Nanobody substitutions against a Sel1 repeat protein

Target, a Sel1 repeat family protein from Burkholderiales: MKPRHLAAVLLLGCASAFAADKVPLPSSQELAKLYSEDQADRSGGPGAKIDWNAVSLRDEQRELRVKQLLAAGPLGGGEAYYHAAMVLQHASEPDDYLLAHDLCVIAISKGEPKAKWLAAASLDRYLISIARPQRYGTQFRGTNNHPPRLAPIDPTVSDTLRQELDVPTLAEAKLKEADMVKFFEKAQANKTTR

Starting nanobody, numbered sequentially: QVQLQESGGGLVQAGGSLRLSCAASGSFSSHYRHGWYRQAPGKQRELLASIYRRGRKNYADSVKDRFTISRDNAKNTVYLQINSLKPEDTAVYYCNSIRGPYEWLDQEYWGQGTQVTVSS

Predicted complex (target, then binder):
């Protein structure tokens, strides 16, 4: 290291290196809390009785707060952007799913590997929300009293792209679809034997 | 489980108007998208209009100057105002509604449809 670098760094280094990297930003701590609440609203596994009207109101409040934090400045490290993306993925507007995808790109660039799968899933959700085929096969849809199915998929997307984003292959997604169908059919059979 | 029922169809003269209704059997406050579709004999079902939970609307180019989608949350009802009707608008009109996801699974509901017939 050259001696002239030390003198310049004392002014810039103190400003630029001061504690920011070692202390979580208040927004990143709040985003972790919002993420935890979002996940808790959905816990309990398949068949849990969730009050979706109440959850969607809380989702709306969390979405608004994430947008306020983002408008105020950087959210923090990659995990903060991943938490923000998860909250926005549960919003009710197509542009929020697309914003969630953007936040996943930022999270990946900041070294958060959990955001790879969510980047694919948020883009797929955006596409199906505007009545377009999904790309990666992350989204499923029930219809009335019929078993859930993979939402329509763009057939030109390769398994190489899926695997690079930590997304299961199309064959694996179809196995998950088959498991959902079996679960649905067992639930229907139990109703008819009552 | 939400059930949807369309009404307001019928026989109408070219140039006329109808207001279609889609009533839900329960609250759709957790539903993120409502749509109106139509299907003529021998054709694929066509998306005409969408309304999102916060009120953003989209229309197919073929109808955007003649059709208007709206929603009354208190009545759990979605409407399609269809104006300046042409014989080529003759079809069965369907509504649908999509409830937001548990994990990565959403739930779509379809009504049984209402016939619109436009005579020349």
């Amino acid at each position: 290291m050259k001696p002239r670098h030390l003198a310049a760094v004392l002014l810039l280094g103190c400003a630029s290196a001061f504690a920011a990297d070692k202390v979580p930003l208040p927004s990143s701590q709040e985003l972790a809390k919002l993420y935890s609440e979002d996940q808790a609203d959905r816990s309990g596994g398949p068949g849990a009785k969730i009050d979706w009207n109440a959850v969607s109101l809380r989702d709306e409040q969390r979405e608004l707060r994430v947008k306020q934090l983002l408008a105020a400045g950087p959210l923090g490290g990659g995990e903060a952007y991943y938490h923000a993306a998860m909250v926005l993925q549960h919003a009710s507007e197509p542009d929020d799913y697309l914003l969630a995808h953007d936040l996943c790109v930022i999270a990946i660039s900041k070294g958060e590997p959990k955001a790879k799968w969510l980047a694919a899933a948020s883009l797929d959700r955006y596409l199906i929300s505007i009545a377009r085929p999904q790309r990666y096969g992350t989204q499923f849809r029930g219809t009335n009293n019929h078993p859930p199915r993979l939402a329509p998929i763009d057939p030109t997307v390769s398994d190489t792209l899926r695997q690079e984003l930590d997304v299961p292959t199309l064959a694996e997604a179809k196995l998950k679809e088959a498991d959902m169908v079996k679960f649905f059919e067992k639930a229907q059979a139990n109703k008819t034997t009552r | 489980q939400v059930q949807l029922q369309e009404s307001g169809g019928g026989l109408v003269q070219a140039g006329g108007s109808l207001r279609l209704s889609c009533a839900a059997s329960g609250s759709f406050s957790s539903h993120y998208r409502h749509g109106w579709y139509r299907q003529a004999p021998g054709k694929q079902r066509e998306l005409l209009a969408s309304i999102y939970r916060r009120g953003r609307k989209n229309y197919a180019d073929s109808v955007k100057d003649r059709f208007t989608i709206s929603r009354d949350n208190a009545k759990n009802t979605v409407y399609l105002q269809i104006n300046s009707l042409k014989p080529e608008d003759t079809a069965v009109y369907y509504c649908n509604s999509i409830r937001g996801p548990y994990e990565w699974l959403d739930q779509e509901y379809w009504g049984q449809g209402t016939q619109v017939t436009v005579s020349s």

All structures and binding outcomes here are computed, not measured.

1. Problem: Could serine 27 to phenylalanine, serine 30 to asparagine, arginine 54 to isoleucine and leucine 105 to alanine boost affinity? In CDR1, Ser27 grazes target Asn53 and Ser30 hydrogen-bonds to it. Arg54 (CDR2) pairs with target Glu63, and Leu105 (CDR3) rests on Phe140, Arg141 and Pro148. Solution: No, predicted binding falls sharply, and the starting design stays. No reliable pose emerges; losing the salt bridge and hydrophobic packing may contribute.

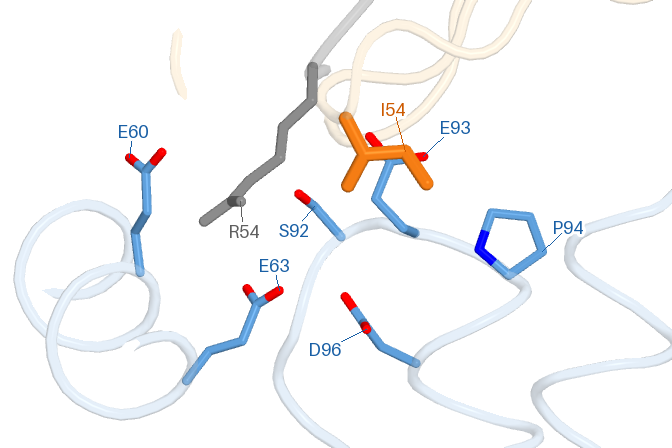
Arginine 54 to isoleucine, overlaid on the earlier pose near target Glu63 and Glu93, with the old side chain gray, the new orange and target residues blue. The close-ups each come from a single predicted structure, whose polar contacts are dashed; a bond that most other predictions lack is treated as absent in the text.

2. Problem: Should tyrosine 32 to histidine, arginine 56 to proline, aspartate 106 to phenylalanine and tyrosine 109 to leucine be avoided? Tyr32 and Asp106 contact target Arg141, Arg56 pairs with Asp95, and Tyr109 brushes Asn144. Solution: Yes, predicted binding drops steeply, and the candidate is discarded. Its pose is too uncertain to explain, though proline might distort CDR2.

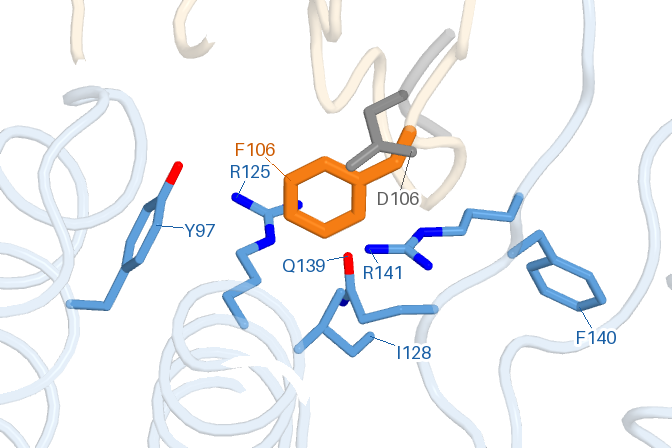
Aspartate 106 to phenylalanine, near target Phe140 and Arg141.

3. Problem: In what direction, if any, would tyrosine 32 to lysine, glycine 100 to leucine and glutamine 107 to isoleucine move binding? Tyr32 touches target Ser92, Ser129 and Arg141, Gly100 has no stable partner, and Gln107 meets Gly142 and Asn144. Solution: Strongly upward in the model, making this the running best. Lys32 pairs with target Asp59 and bonds to the His90 backbone, Leu100 lies against Arg125, and Ile107 makes little contact. The new charge pair and packing plausibly share the credit.

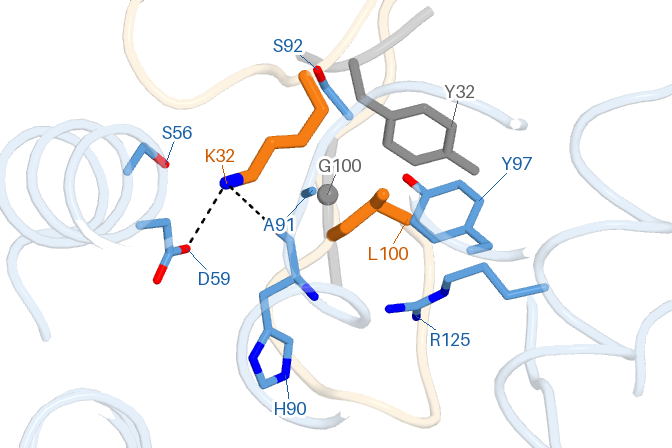
Tyrosine 32 to lysine and glycine 100 to leucine, with target Asp59, His90 and Arg125.

4. Problem: What is the net effect of tyrosine 102 to serine and aspartate 106 to alanine in CDR3? Tyr102 leans on target Arg42 and Trp52, while Asp106 forms a salt bridge with Arg141. Solution: A predicted gain, and both are kept. Those side-chain contacts vanish, but backbone hydrogen bonds persist, from Ser102 to target Arg125 and from Ala106 to Phe140 and Gly142. Smaller residues may let the loop settle more comfortably.

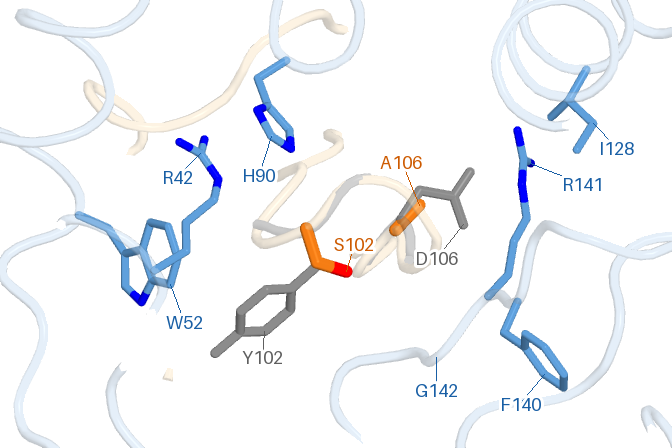
Tyrosine 102 to serine and aspartate 106 to alanine, with target Arg42, Trp52 and Arg141.

5. Problem: Tell me whether arginine 56 to asparagine and glutamate 108 to glutamine affect binding. Arg56 forms salt bridges with target Glu93 and Asp95, and Glu108 with Arg141. Solution: They don't appear to in the model, so the running best stands. Asn56 hydrogen-bonds to target Glu93, and Gln108 keeps the backbone bond to Gly142, suggesting these charges are dispensable.

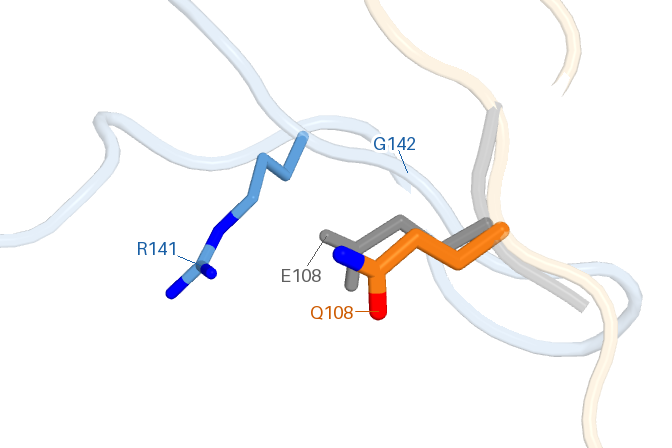
Glutamate 108 to glutamine, beside target Arg141 and Gly142.

6. Problem: Could tyrosine 52 to histidine and tryptophan 104 to isoleucine boost affinity? Tyr52 (CDR2) rests on target Glu93 and Pro94; Trp104 (CDR3) sits against Trp117, Phe140, Lys176 and Met180. Solution: No, predicted binding is far weaker, and neither is kept. His52 meets target Glu60 and Ser92, while Ile104 no longer reaches Lys176 or Met180. Isoleucine probably underfills this largely hydrophobic site, though its effect is not isolated.

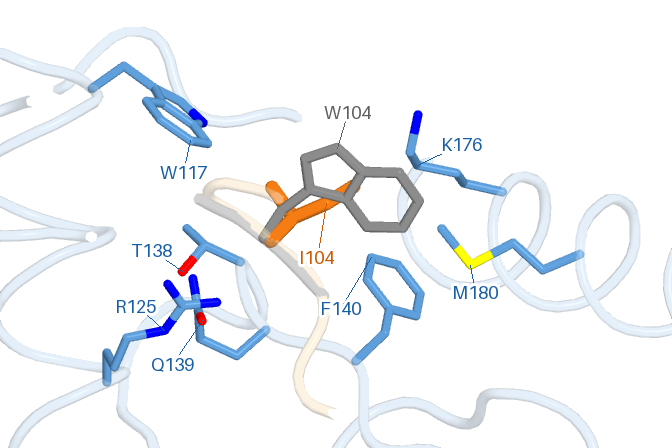
Tryptophan 104 to isoleucine, among target Trp117, Phe140, Lys176 and Met180.

7. Problem: Should arginine 99 to glutamine, serine 102 to isoleucine, glutamate 103 to aspartate and isoleucine 107 to leucine be avoided? Arg99 lies on target Trp52, Ser102 bonds to Arg125, Glu103 contacts Met86, Gln89, His90 and Trp117, and Ile107 grazes Gly142. Solution: Yes, modelled binding drops greatly, and the set is dropped. Gln99 nearly leaves target Trp52, Asp103 loses side-chain contacts with Gln89 and His90, and Ile102 presses on Arg42. Lost packing or renewed bulk at 102 could be responsible.

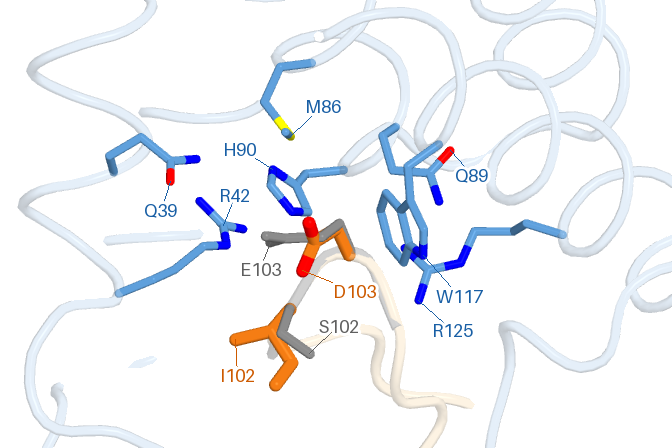
Glutamate 103 to aspartate and serine 102 to isoleucine, near target Arg42, Gln89 and His90.

8. Problem: Which way would serine 30 to arginine, tyrosine 52 to arginine, serine 102 to arginine and tyrosine 109 to phenylalanine move binding? Ser30 touches target Trp52, Asn53 and Ser56, Tyr52 covers Glu93 and Pro94, Ser102 bonds to Arg125, and Tyr109 meets Asn144. Solution: Far downward in the prediction, leaving the running best unchanged. Arg52 gains salt bridges to target Glu60, Glu63 and Asp96 but approaches Lys67. Arg30 loses its partners, and Arg102 lies against target Arg42. Lost contacts and neighboring positive charges may outweigh the new pairs.

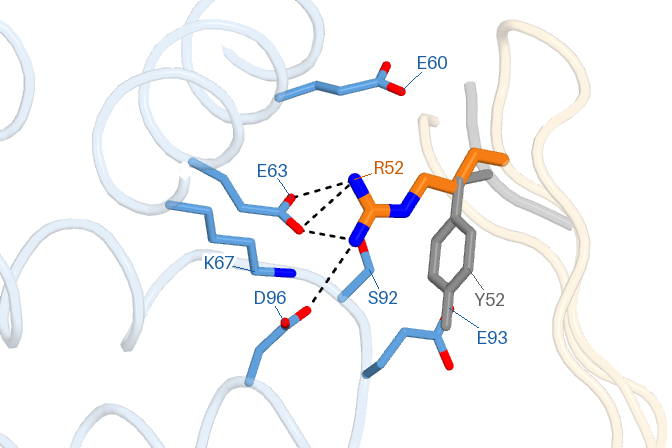
Tyrosine 52 to arginine, with the old binder overlaid on the new pose, near target Glu60, Glu63, Lys67 and Asp96.

9. Problem: What is the net effect of tyrosine 52 to histidine, arginine 56 to threonine, asparagine 58 to leucine and proline 101 to arginine? Tyr52 and Arg56 contact the target's Glu93 loop, Asn58 lacks a steady partner, and Pro101 touches Arg42 and Trp52. Solution: A predicted gain, giving a new running best. His52 bonds to the target backbone at Ser92 and Ser129, Thr56 bonds to Glu93, Leu58 meets Ile130, and Arg101 contacts Arg42 and Trp52. A closer CDR2 fit may explain it. Since His52 is tolerated here, candidate 6 more likely suffered from losing Trp104.

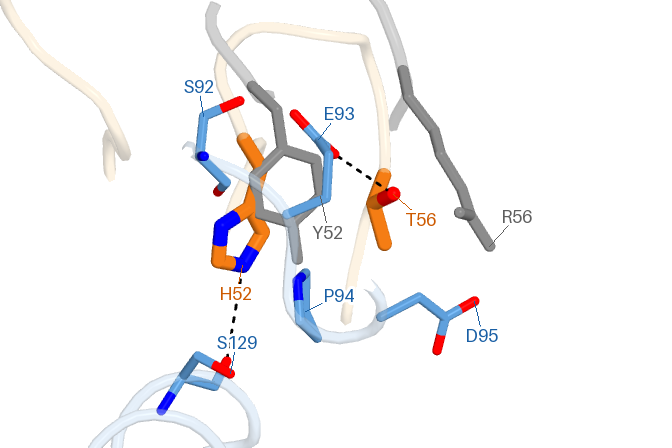
Tyrosine 52 to histidine and arginine 56 to threonine, with target Ser92, Glu93 and Ser129.

10. Problem: Tell me whether serine 29 to isoleucine, arginine 53 to tyrosine and glycine 55 to aspartate affect binding. Ser29 bonds to target Asn53 and Ser56, Arg53 pairs with Glu60, and Gly55 skims Glu93. Solution: Predicted binding hardly changes, and none is adopted. Tyr53 loses the salt bridge but keeps a backbone bond to target Glu93, and Asp55 stays peripheral. New packing of Ile29 on target Asn53 and Leu57 may compensate.

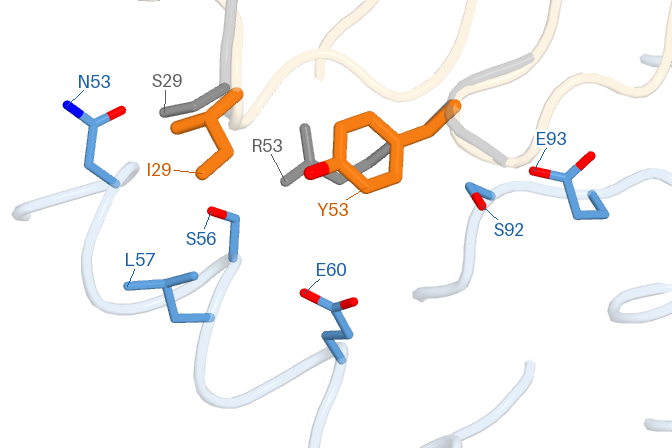
Arginine 53 to tyrosine and serine 29 to isoleucine, near target Asn53, Leu57 and Glu60.

11. Problem: Could arginine 99 to aspartate, leucine 100 to phenylalanine and tyrosine 109 to lysine boost affinity? Arg99 rests on target Trp52, Leu100 fits against His90, Tyr97 and Arg125, and Tyr109 brushes Asn144. Solution: No, they likely reduce binding, and the running best stays. Phe100 loses target His90, and Asp99 scarcely reaches Trp52. As in candidate 7, shortening Arg99 may remove useful contact with that aromatic ring.

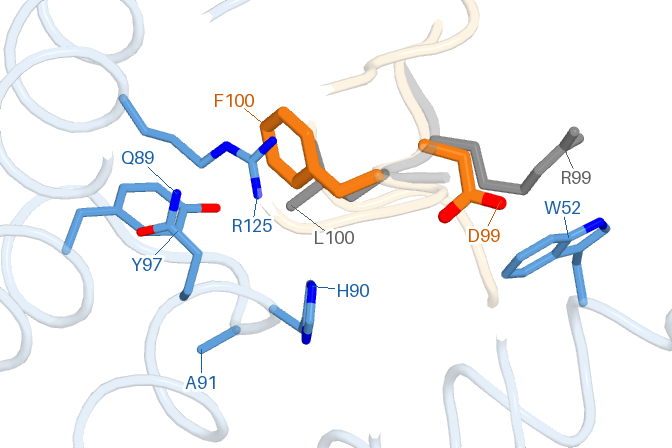
Leucine 100 to phenylalanine and arginine 99 to aspartate, near target Trp52, His90 and Tyr97.

12. Problem: Should arginine 33 to lysine and glutamate 103 to alanine be avoided? Arg33 (CDR1) now has no stable contact; Glu103 touches target Met86 and Trp117 and bonds through its backbone to Gln89, His90 and Gln139. Solution: Not necessarily; the pair is predicted to be neutral and is not kept. Lys33 only grazes the target. Ala103 retains those contacts and adds a backbone bond to target Arg125, so the acidic group seems unnecessary.

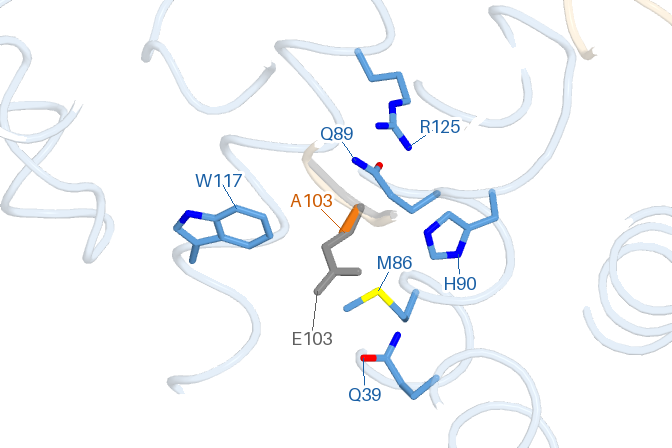
Glutamate 103 to alanine, with target Met86, Gln89, His90 and Trp117.

13. Problem: In what direction would arginine 53 to threonine, threonine 56 to isoleucine, arginine 101 to leucine and tyrosine 109 to proline move binding? Arg53 pairs with target Glu60, Thr56 bonds to Glu93, Arg101 meets Arg42 and Trp52, and Tyr109 skims Asn144. Solution: Steeply downward in the model, so the candidate is set aside. Leu101 keeps both partners, but CDR2 loses its hydrogen bonds to target Glu93 and its contacts with Glu60 and Ile130. That loosening is a plausible cause, and proline may also strain CDR3.

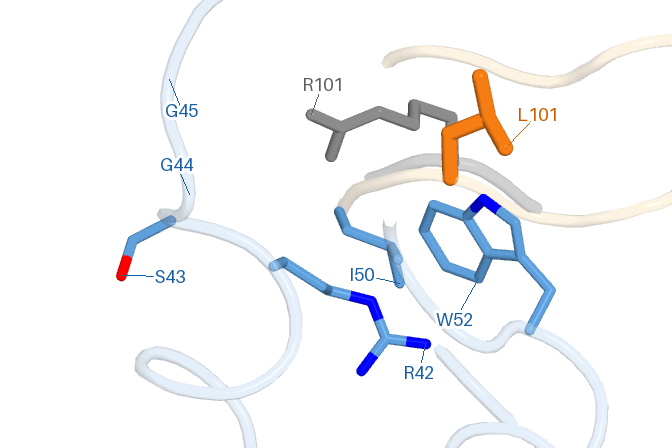
Arginine 101 to leucine, near target Arg42 and Trp52.

14. Problem: What is the net effect of threonine 56 to leucine and isoleucine 107 to leucine? Thr56 bonds to target Glu93 and touches Pro94; Ile107 grazes Gly142. Solution: A predicted loss, and neither is kept. Leu107 remains marginal. Leu56 still touches target Pro94, but it, Arg53 and Arg54 all lose hydrogen bonds to Glu93, suggesting that a polar residue at 56 steadies CDR2.

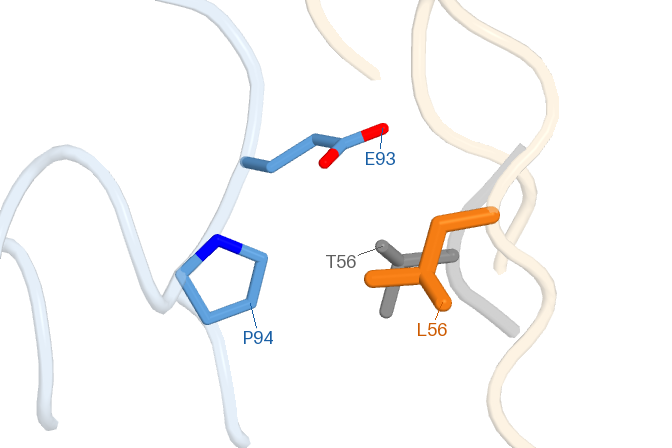
Threonine 56 to leucine, beside target Glu93 and Pro94.

15. Problem: Tell me whether arginine 101 to serine and tyrosine 109 to histidine affect binding. Arg101 contacts target Arg42 and Trp52, and Tyr109 brushes Asn144. Solution: They don't appear to in the model, and the running best stands. Ser101 reaches both partners and His109 stays peripheral, so arginine seems optional at 101.

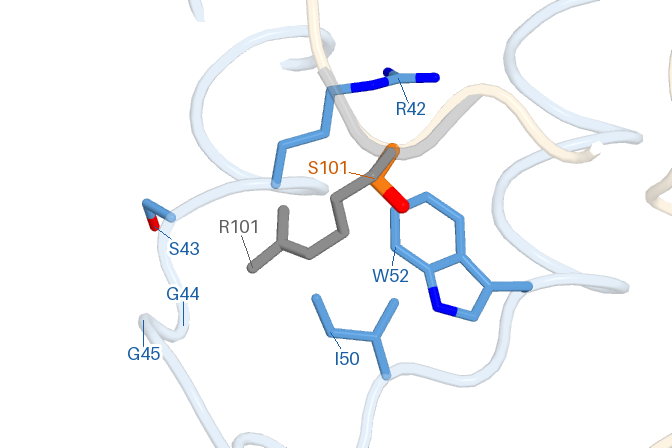
Arginine 101 to serine, near target Arg42 and Trp52.

The overall best is candidate 9, which includes the substitutions of candidates 3 and 4 and is predicted to bind far better than the start: QVQLQESGGGLVQAGGSLRLSCAASGSFSSHKRHGWYRQAPGKQRELLASIHRRGTKLYADSVKDRFTISRDNAKNTVYLQINSLKPEDTAVYYCNSIRLRSEWLAIEYWGQGTQVTVSS

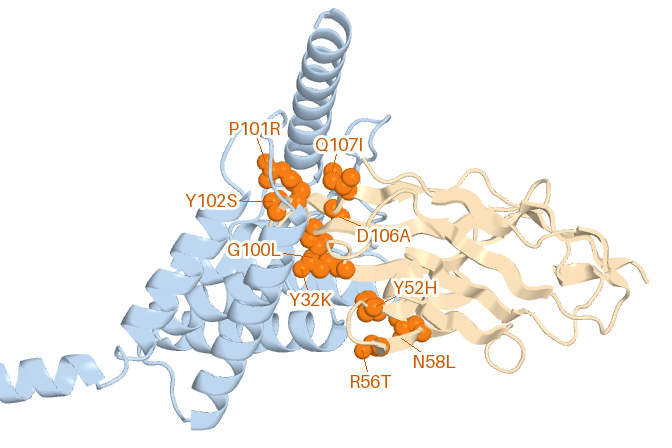
The final complex, with the target pale blue, the binder pale orange and changed side chains as orange spheres.

Although no substitution is tested alone, the predictions favor a CDR3 with a large aromatic at 104 against target Trp117, Phe140 and Met180, leucine at 100 and 105, and arginine at 99 on target Trp52. Small residues suit 102 and 106, whose backbones supply the hydrogen bonds. Binder positions 101, 103 and 108 appear more forgiving.

On the target's acidic surface, the predictions favor binder Lys32 facing Asp59, Arg54 facing Glu63, and polar His52 and Thr56 along the Ser92 to Pro94 loop, with Leu58 against Ile130. They argue against shrinking binder Trp104 or Arg99, placing arginine at 30 or bulk at 102, and making position 56 hydrophobic.